# Shaping a Nanobody Against CowN

CowN from *Denitrovibrio acetiphilus* is a small protein that helps sustain nitrogen fixation. The site considered here spans helices and a connecting loop, mixing charged and hydrophobic side chains.

Target sequence: MCNCKKNIKVDESYVSFKDIDCFENACLVIDNLLRILKEPKNTNAYWEKFIEKIPEAYYTRDSKKDPSEALLYLVCSCTSNIMELFEEIDDEEAIDAMSKCEQECC

Starting nanobody: EVQLVESGGGVVQPGGSLRLSCAASGFPIRKRVLYWYRQAAGIERELIATIIVGDDTDYVDSVKGRFTISRDNSENTMYLQMNSLRAEDTGLYYCARRDLDTDEISYWGQGTLVTVSS

This is the structural model for those sequences.
Amino acid sequence: MCNCKKNIKVDESYVSFKDIDCFENACLVIDNLLRILKEPKNTNAYWEKFIEKIPEAYYTRDSKKDPSEALLYLVCSCTSNIMELFEEIDDEEAIDAMSKCEQECC
Amino acid sequence: EVQLVESGGGVVQPGGSLRLSCAASGFPIRKRVLYWYRQAAGIERELIATIIVGDDTDYVDSVKGRFTISRDNSENTMYLQMNSLRAEDTGLYYCARRDLDTDEISYWGQGTLVTVSS
């Protein structure tokens, strides 16, 4: 399973350099996924079930409504299926978004 | 029990407009992928529009720019706004959803008849 971490180190008297925004990374993956899945040839029962699981926080773009990090968990637990779809479609923007999210947050 | 009930069909002249409704019960439509199909006499049902979430929609070329699918989650109802109607749009119009256990589009309404004639 993937863990999303924002590692801020403060107790050693140095300023955090910057945070990786894993909520935004996951949102970008879902943006690309929904764009692809709206074409009926690209969807099936697996993906329609996936769509039902997308947390409300995605639609409001408010990470505070996802304190359990359910959106990132959903994306990271399905990386193989998501990447397989993106690669079959040969969608470079979607592939880049999934790769970034996986490398930084999963 | 999953039910879909279409309404709003009728007789309209070419160039006219019509709005179809699909009232859903037994499930909330908010996060469902939903479809509109149509069937002309002697032809298999044809997928014409898909809605996923919000403004994520897709249309077959023959209706793009003329038809708009939408939904009202508070009324649990999906709509199809049909503009610039043509004779070839005549047929029975169905709303549908996939059965997620069988992976088939197997929930259908009874259909609502649209006739475009002068």

Every structure and binding change below is a computational prediction, not an experimental observation. Numbering runs sequentially along each chain, without an antibody scheme. Residues belong to the nanobody unless marked as the target's. Each mutant is built on, and compared with, the parent sequence: the best design so far.

## Arg32His and Asp58Gly

In CDR1, Arg32 forms a salt bridge with target Glu52; in CDR2, Asp58 rests against target Lys38. Do you think these swaps push affinity up or down?

Prediction: Down. Both replacements only graze their partners, and neighboring Arg30 and Lys31 lose contacts too, suggesting a loosened CDR1. The parent sequence stays.

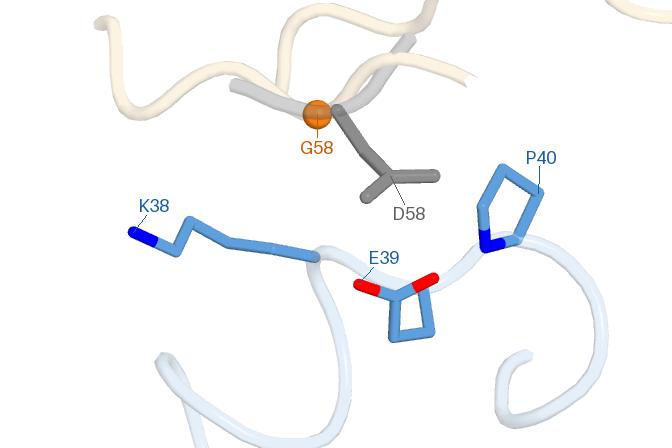
Asp58Gly near target Lys38, Glu39 and Pro40, with the old side chain gray, the new orange and target residues blue. Dashes in these pictures mark polar contacts in a single prediction; a bond that most other predictions lack is treated as absent in the text.

## Arg32Lys and Gly54Leu

Arg32 pairs with target Glu52, while Gly54 in CDR2 has no stable contact. Is binding preserved in this mutant?

Prediction: Preserved and improved. Lys32 keeps the salt bridge, and Lys31 gains one with target Glu56, which may help. Leu54 finds no steady partner here, and neither swap can be credited alone. Both carry forward.

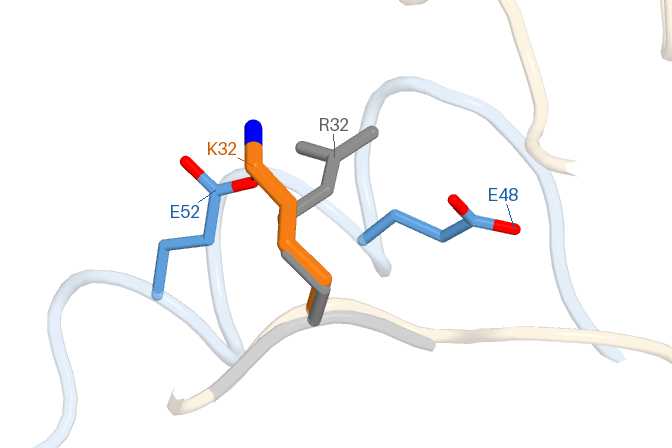
Arg32Lys beside target Glu48 and Glu52.

## Pro28Thr and Val53Pro

Pro28 in CDR1 makes no lasting contact; Val53 in CDR2 touches target Leu34 and Tyr59. We need a binder at least as good as the parent sequence. Does this mutant clear that bar?

Prediction: Yes, it roughly matches it. Thr28 remains unengaged, and Pro53 meets target Ile51 and Tyr59, perhaps an even hydrophobic trade. Neither swap is kept.

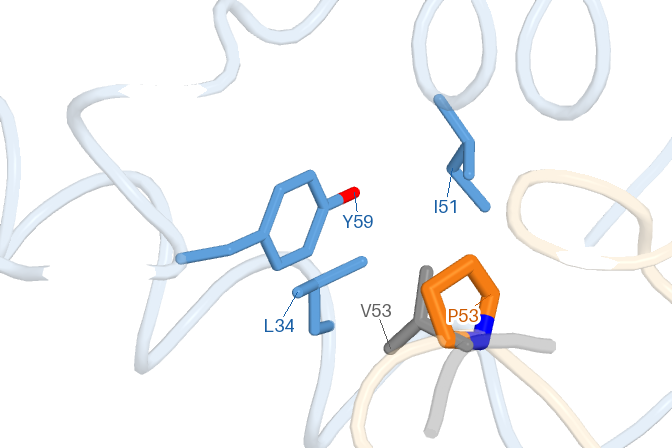
Val53Pro with target Leu34, Ile51 and Tyr59.

## Val53Tyr and Thr57Ala

Val53 lies against target Leu34 and Tyr59, and nearby Thr57 brushes target Lys38. Would these swaps be worth keeping?

Prediction: Yes, modelled binding improves. Tyr53 adds contacts with target Ile51, Ile54 and Tyr58 and hydrogen-bonds to the target backbone at Ile54 and Pro55. Broader coverage by the ring plausibly helps, although Ala57, still hardly in contact, may contribute. Both enter the parent sequence.

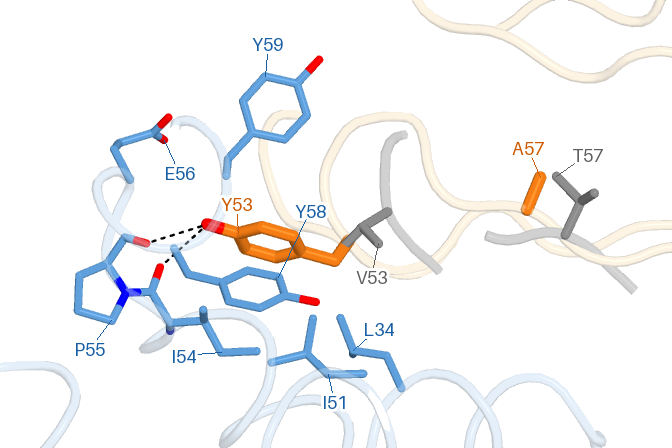
Val53Tyr and Thr57Ala with target residues including Ile54, Pro55 and Tyr58.

## Lys31Tyr and Leu100Tyr

Lys31 touches target Glu52, pairs with target Glu56 and hydrogen-bonds to the target's Ile54 backbone. Leu100 in CDR3 covers target Ala45, Glu48 and Lys49. Can two tyrosines out-bind the parent sequence?

Prediction: No, they fall short and are dropped. Each hydrogen-bonds to a target glutamate, but position 31 loses its salt bridge and Tyr53 its bonds to the target backbone. Those losses probably outweigh the gains.

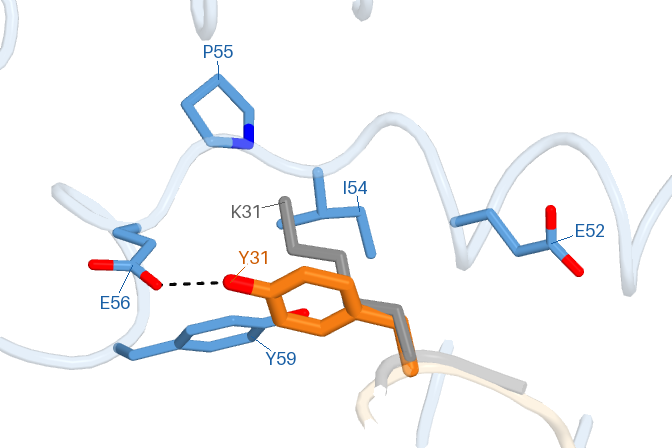
Lys31Tyr near target Glu52, Glu56 and Tyr59.

## Lys31Met and Asp103Trp

Lys31 offers its charge to target Glu56, while Asp103 in CDR3 hydrogen-bonds to the target's Ala45 backbone. Which way would you expect affinity to move?

Prediction: Sharply down, so both are discarded. No reliable bound arrangement emerges, leaving no contacts to interpret. Removing polar anchors from two loops at once is a possible cause.

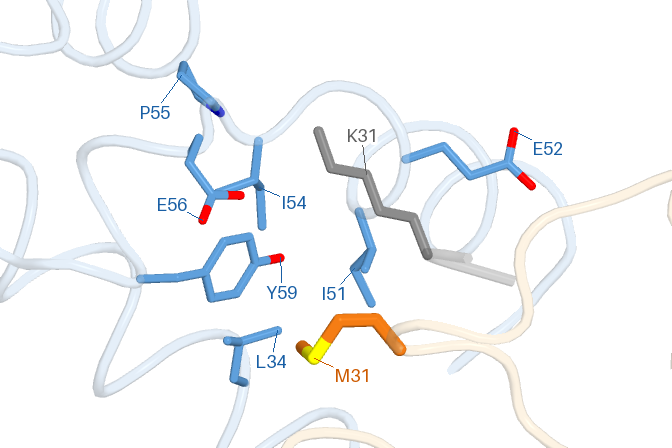
Lys31Met with target residues including Glu52, Ile54 and Glu56.

## Lys31Arg and Tyr53Pro

Lys31 bridges to target Glu56, and Tyr53 spreads across the hydrophobic patch around target Leu34 and Tyr59. Does binding survive these swaps?

Prediction: It survives and improves slightly. Arg31 keeps the bridge and leans on target Tyr59. Pro53 retains target Leu34, Ile51 and Tyr59 but gives up tyrosine's hydrogen bonds. Arginine's reach or proline's rigidity may compensate. Both carry forward.

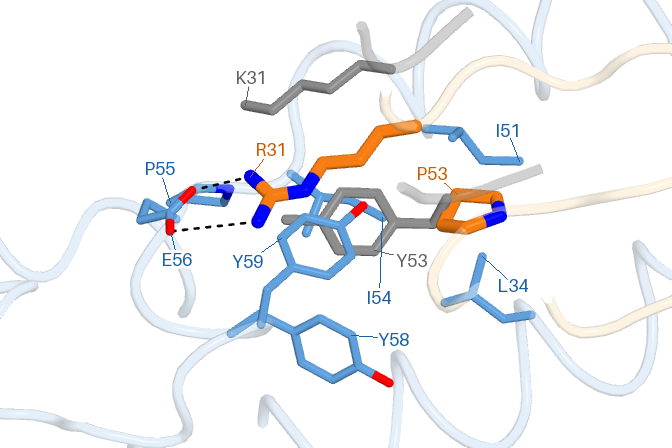
Tyr53Pro and Lys31Arg near target Leu34, Ile51, Glu56 and Tyr59.

## Lys32Asn and Asp56Trp

Lys32 now touches target Glu52 without a salt bridge, while Asp56 in CDR2 forms one with target Lys38. Is this mutant at least as good as the parent sequence?

Prediction: Yes, about equal. Asn32 still touches target Glu52, and Trp56 settles on target Leu34 and Arg35. New packing may offset the lost charge pair. The parent sequence stands.

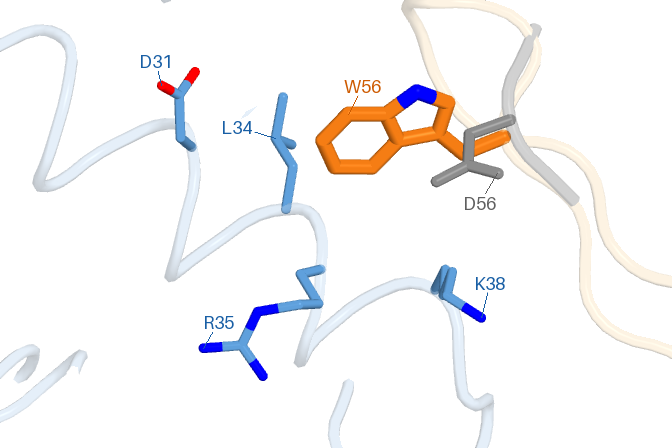
Asp56Trp beside target Asp31, Leu34, Arg35 and Lys38.

## Tyr35Leu and Pro53Leu

Tyr35 in CDR1 hydrogen-bonds to target Glu48, and Pro53 sits on the hydrophobic patch. Would two leucines be worth adopting?

Prediction: No, computed binding declines steeply. Leu35 reaches target Pro40 but has no hydroxyl to offer the glutamate. Leu53 shifts toward target Ile54 and Tyr58, and Asp56 loses its salt bridge. Either the missing hydrogen bond or a displaced CDR2 could be responsible.

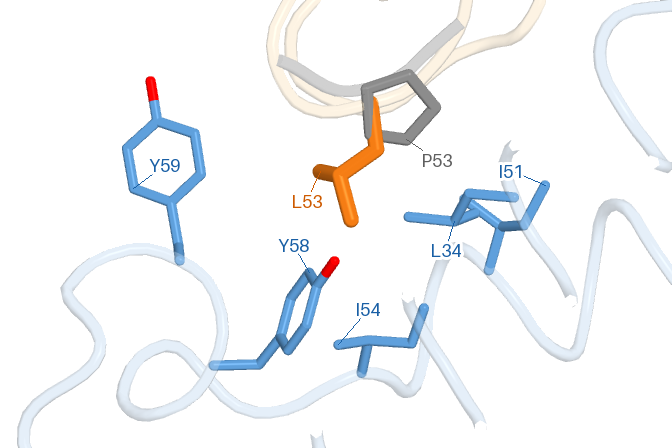
Pro53Leu among target Leu34, Ile51, Ile54, Tyr58 and Tyr59.

## Leu34Met and Ala57Thr

The nanobody's own Leu34, in CDR1, has no steady target contact, and Ala57 skims target Lys38. Can this mutant out-bind the parent sequence?

Prediction: No, it essentially ties, and is set aside. Both positions stay peripheral, which probably explains the tolerance. A salt bridge appears between Arg97 and target Glu52 without evident benefit.

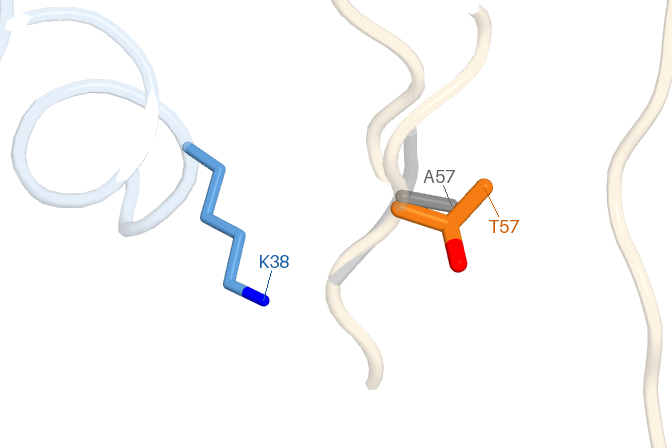
Ala57Thr next to target Lys38.

## Pro53Val and Ala57Thr

Pro53 contacts target Leu34, Ile51 and Tyr59; Ala57 scarcely reaches target Lys38. Does restoring the starting residues send affinity up or down?

Prediction: Down, so neither is kept. Val53 misses target Ile51, and Asp56 releases target Lys38. Since the previous mutant tolerates Ala57Thr, losing proline is the likelier cause, though proline shows no advantage in its earlier pairing with Pro28Thr.

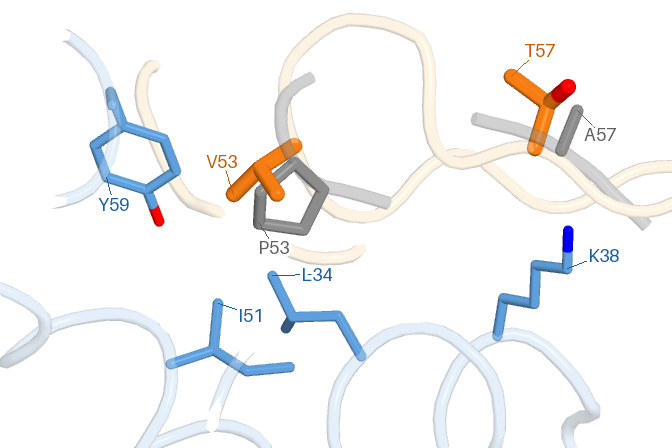
Pro53Val and Ala57Thr with target Leu34, Lys38, Ile51 and Tyr59.

## Asp56Leu

Asp56 lies against target Lys38 and pairs with its charge. Is binding preserved with leucine there?

Prediction: Preserved and improved. Leu56 contacts target Leu34 and Lys38, and Leu54 also gains target Leu34. Lysine has a long hydrocarbon stem, so nonpolar packing here plausibly outweighs a salt bridge that competes with water. This single swap earns the credit and joins the parent sequence.

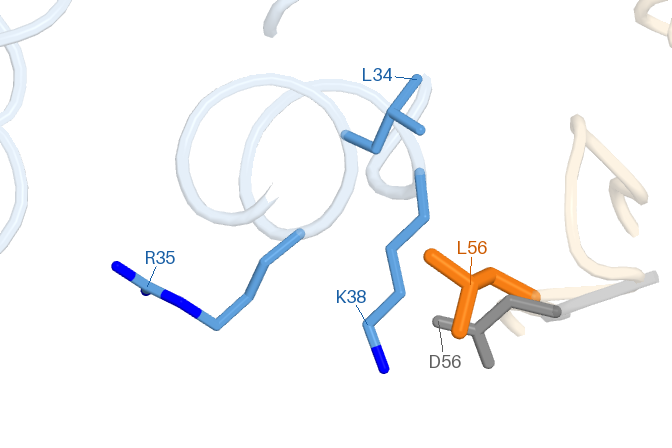
Asp56Leu beside target Leu34, Arg35 and Lys38.

## Arg30Ser and Lys32Arg

Arg30 forms a salt bridge with target Glu56, and Lys32 touches target Glu52. Does this mutant meet the standard of the parent sequence?

Prediction: Yes, it comes out about level. Ser30 disengages, while Arg32 bridges to target Glu52 and Asp58 to target Lys38. The lost and gained charge pairs may balance. Neither swap is adopted.

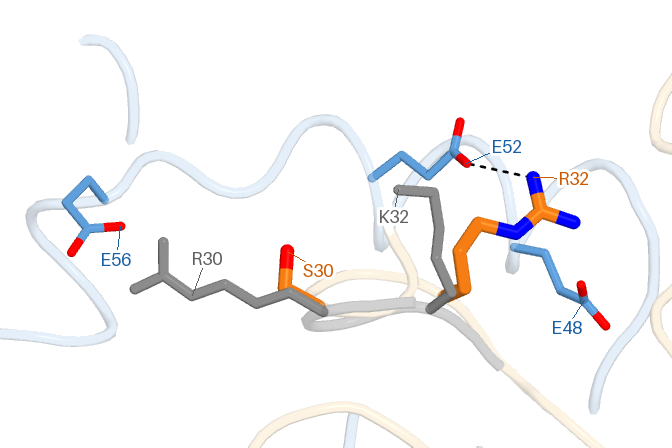
Lys32Arg and Arg30Ser near target Glu48, Glu52 and Glu56.

## Pro53Val and Leu56Asp

Together, Pro53 and Leu56 cover target Leu34, Lys38, Ile51 and Tyr59. Would these reversions be worth keeping?

Prediction: No, expected binding drops heavily. Val53 holds only target Tyr59, Asp56 makes glancing contact, and Leu54 loses target Leu34 and Tyr58. These CDR2 residues appear to support one another as a hydrophobic cluster.

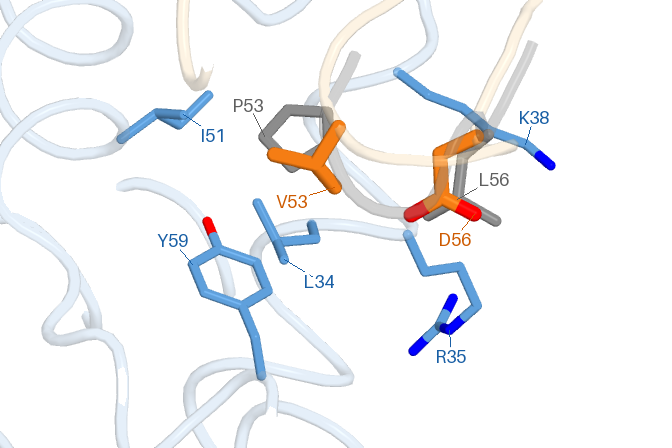
Pro53Val and Leu56Asp near target Leu34, Lys38, Ile51 and Tyr59.

## Arg98Asn

Arg98 in CDR3 stretches across target Asn44 and Ala45 and forms a salt bridge with target Glu48. Can asparagine here out-bind the parent sequence?

Prediction: No, it falls far short. Asn98 hydrogen-bonds to target Glu48 but loses the other partners, and Leu100 slips off target Ala45. The position seems to need arginine's charge, length or both, and Arg98 stays.

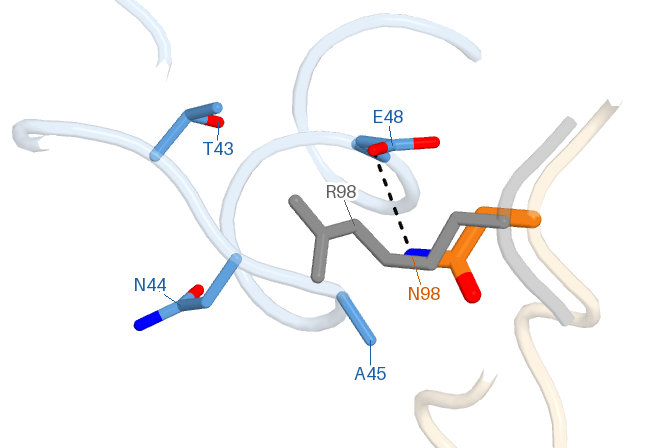
Arg98Asn with target Thr43, Asn44, Ala45 and Glu48.

## Val33Asn and Leu54Tyr

Val33 in CDR1 rests on target Glu48, and Leu54 on target Leu34, Tyr58 and Tyr59. What is your guess: does affinity rise or fall?

Prediction: It falls a long way, and neither swap is kept. Asn33 adds a hydrogen bond to target Glu48 and Tyr54 adds target Ile54, but Arg31 and Pro53 lose target Tyr59. The larger ring may crowd its neighbors, or burying asparagine may be costly.

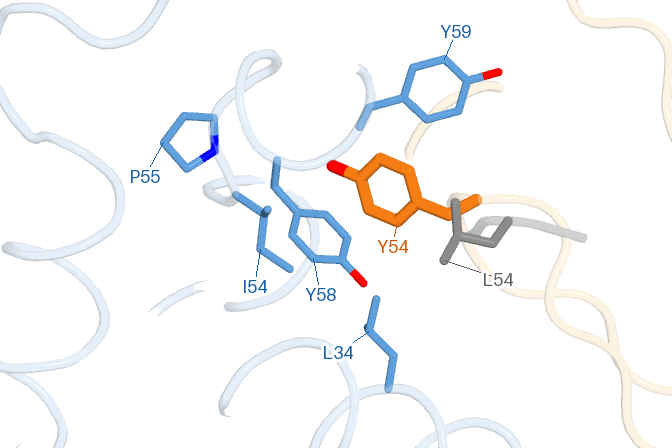
Leu54Tyr among target Leu34, Ile54, Pro55, Tyr58 and Tyr59.

## What CowN wants from a binder

The best design is the Asp56Leu mutant, predicted to bind far better than the start. Altogether it carries Lys31Arg, Arg32Lys, Val53Pro, Gly54Leu, Asp56Leu and Thr57Ala.

Final sequence: EVQLVESGGGVVQPGGSLRLSCAASGFPIRRKVLYWYRQAAGIERELIATIIPLDLADYVDSVKGRFTISRDNSENTMYLQMNSLRAEDTGLYYCARRDLDTDEISYWGQGTLVTVSS

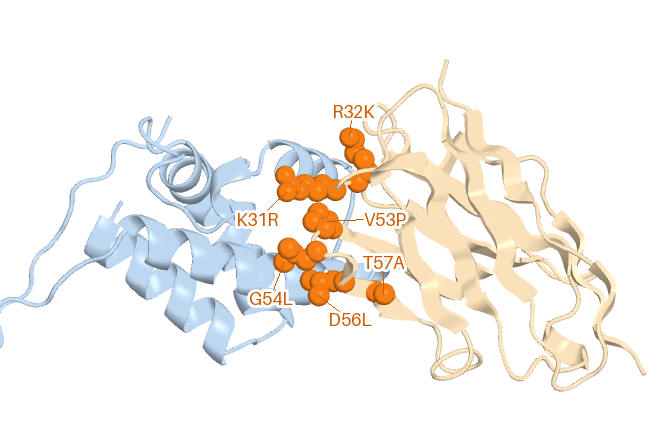
The whole final complex, with the target pale blue, the binder pale orange and side chains that differ from the start as orange spheres.

The predictions favor a hydrophobic CDR2, with Ile52, Pro53, Leu54 and Leu56 covering target Leu34, Lys38, Ile51, Tyr58 and Tyr59. Tyrosine also serves at position 53, and leucine is preferred to aspartate at 56 even at the price of a salt bridge.

In CDR1, they favor lysine or arginine at 31, facing target Glu56, while positions 30 and 32 allow some trading. Around target Ala45 and Glu48, they favor retaining Val33, Tyr35, Arg98, Leu100 and Asp103. The case is clearest for Arg98, since the others change only in pairs.

The changes to avoid, on these predictions, are those that remove the charge at 31, replace Arg98 with a short neutral residue, strip hydrogen bonds from 35 or 103, or disturb the CDR2 cluster. A side chain's new contacts should always be weighed against what its neighbors lose.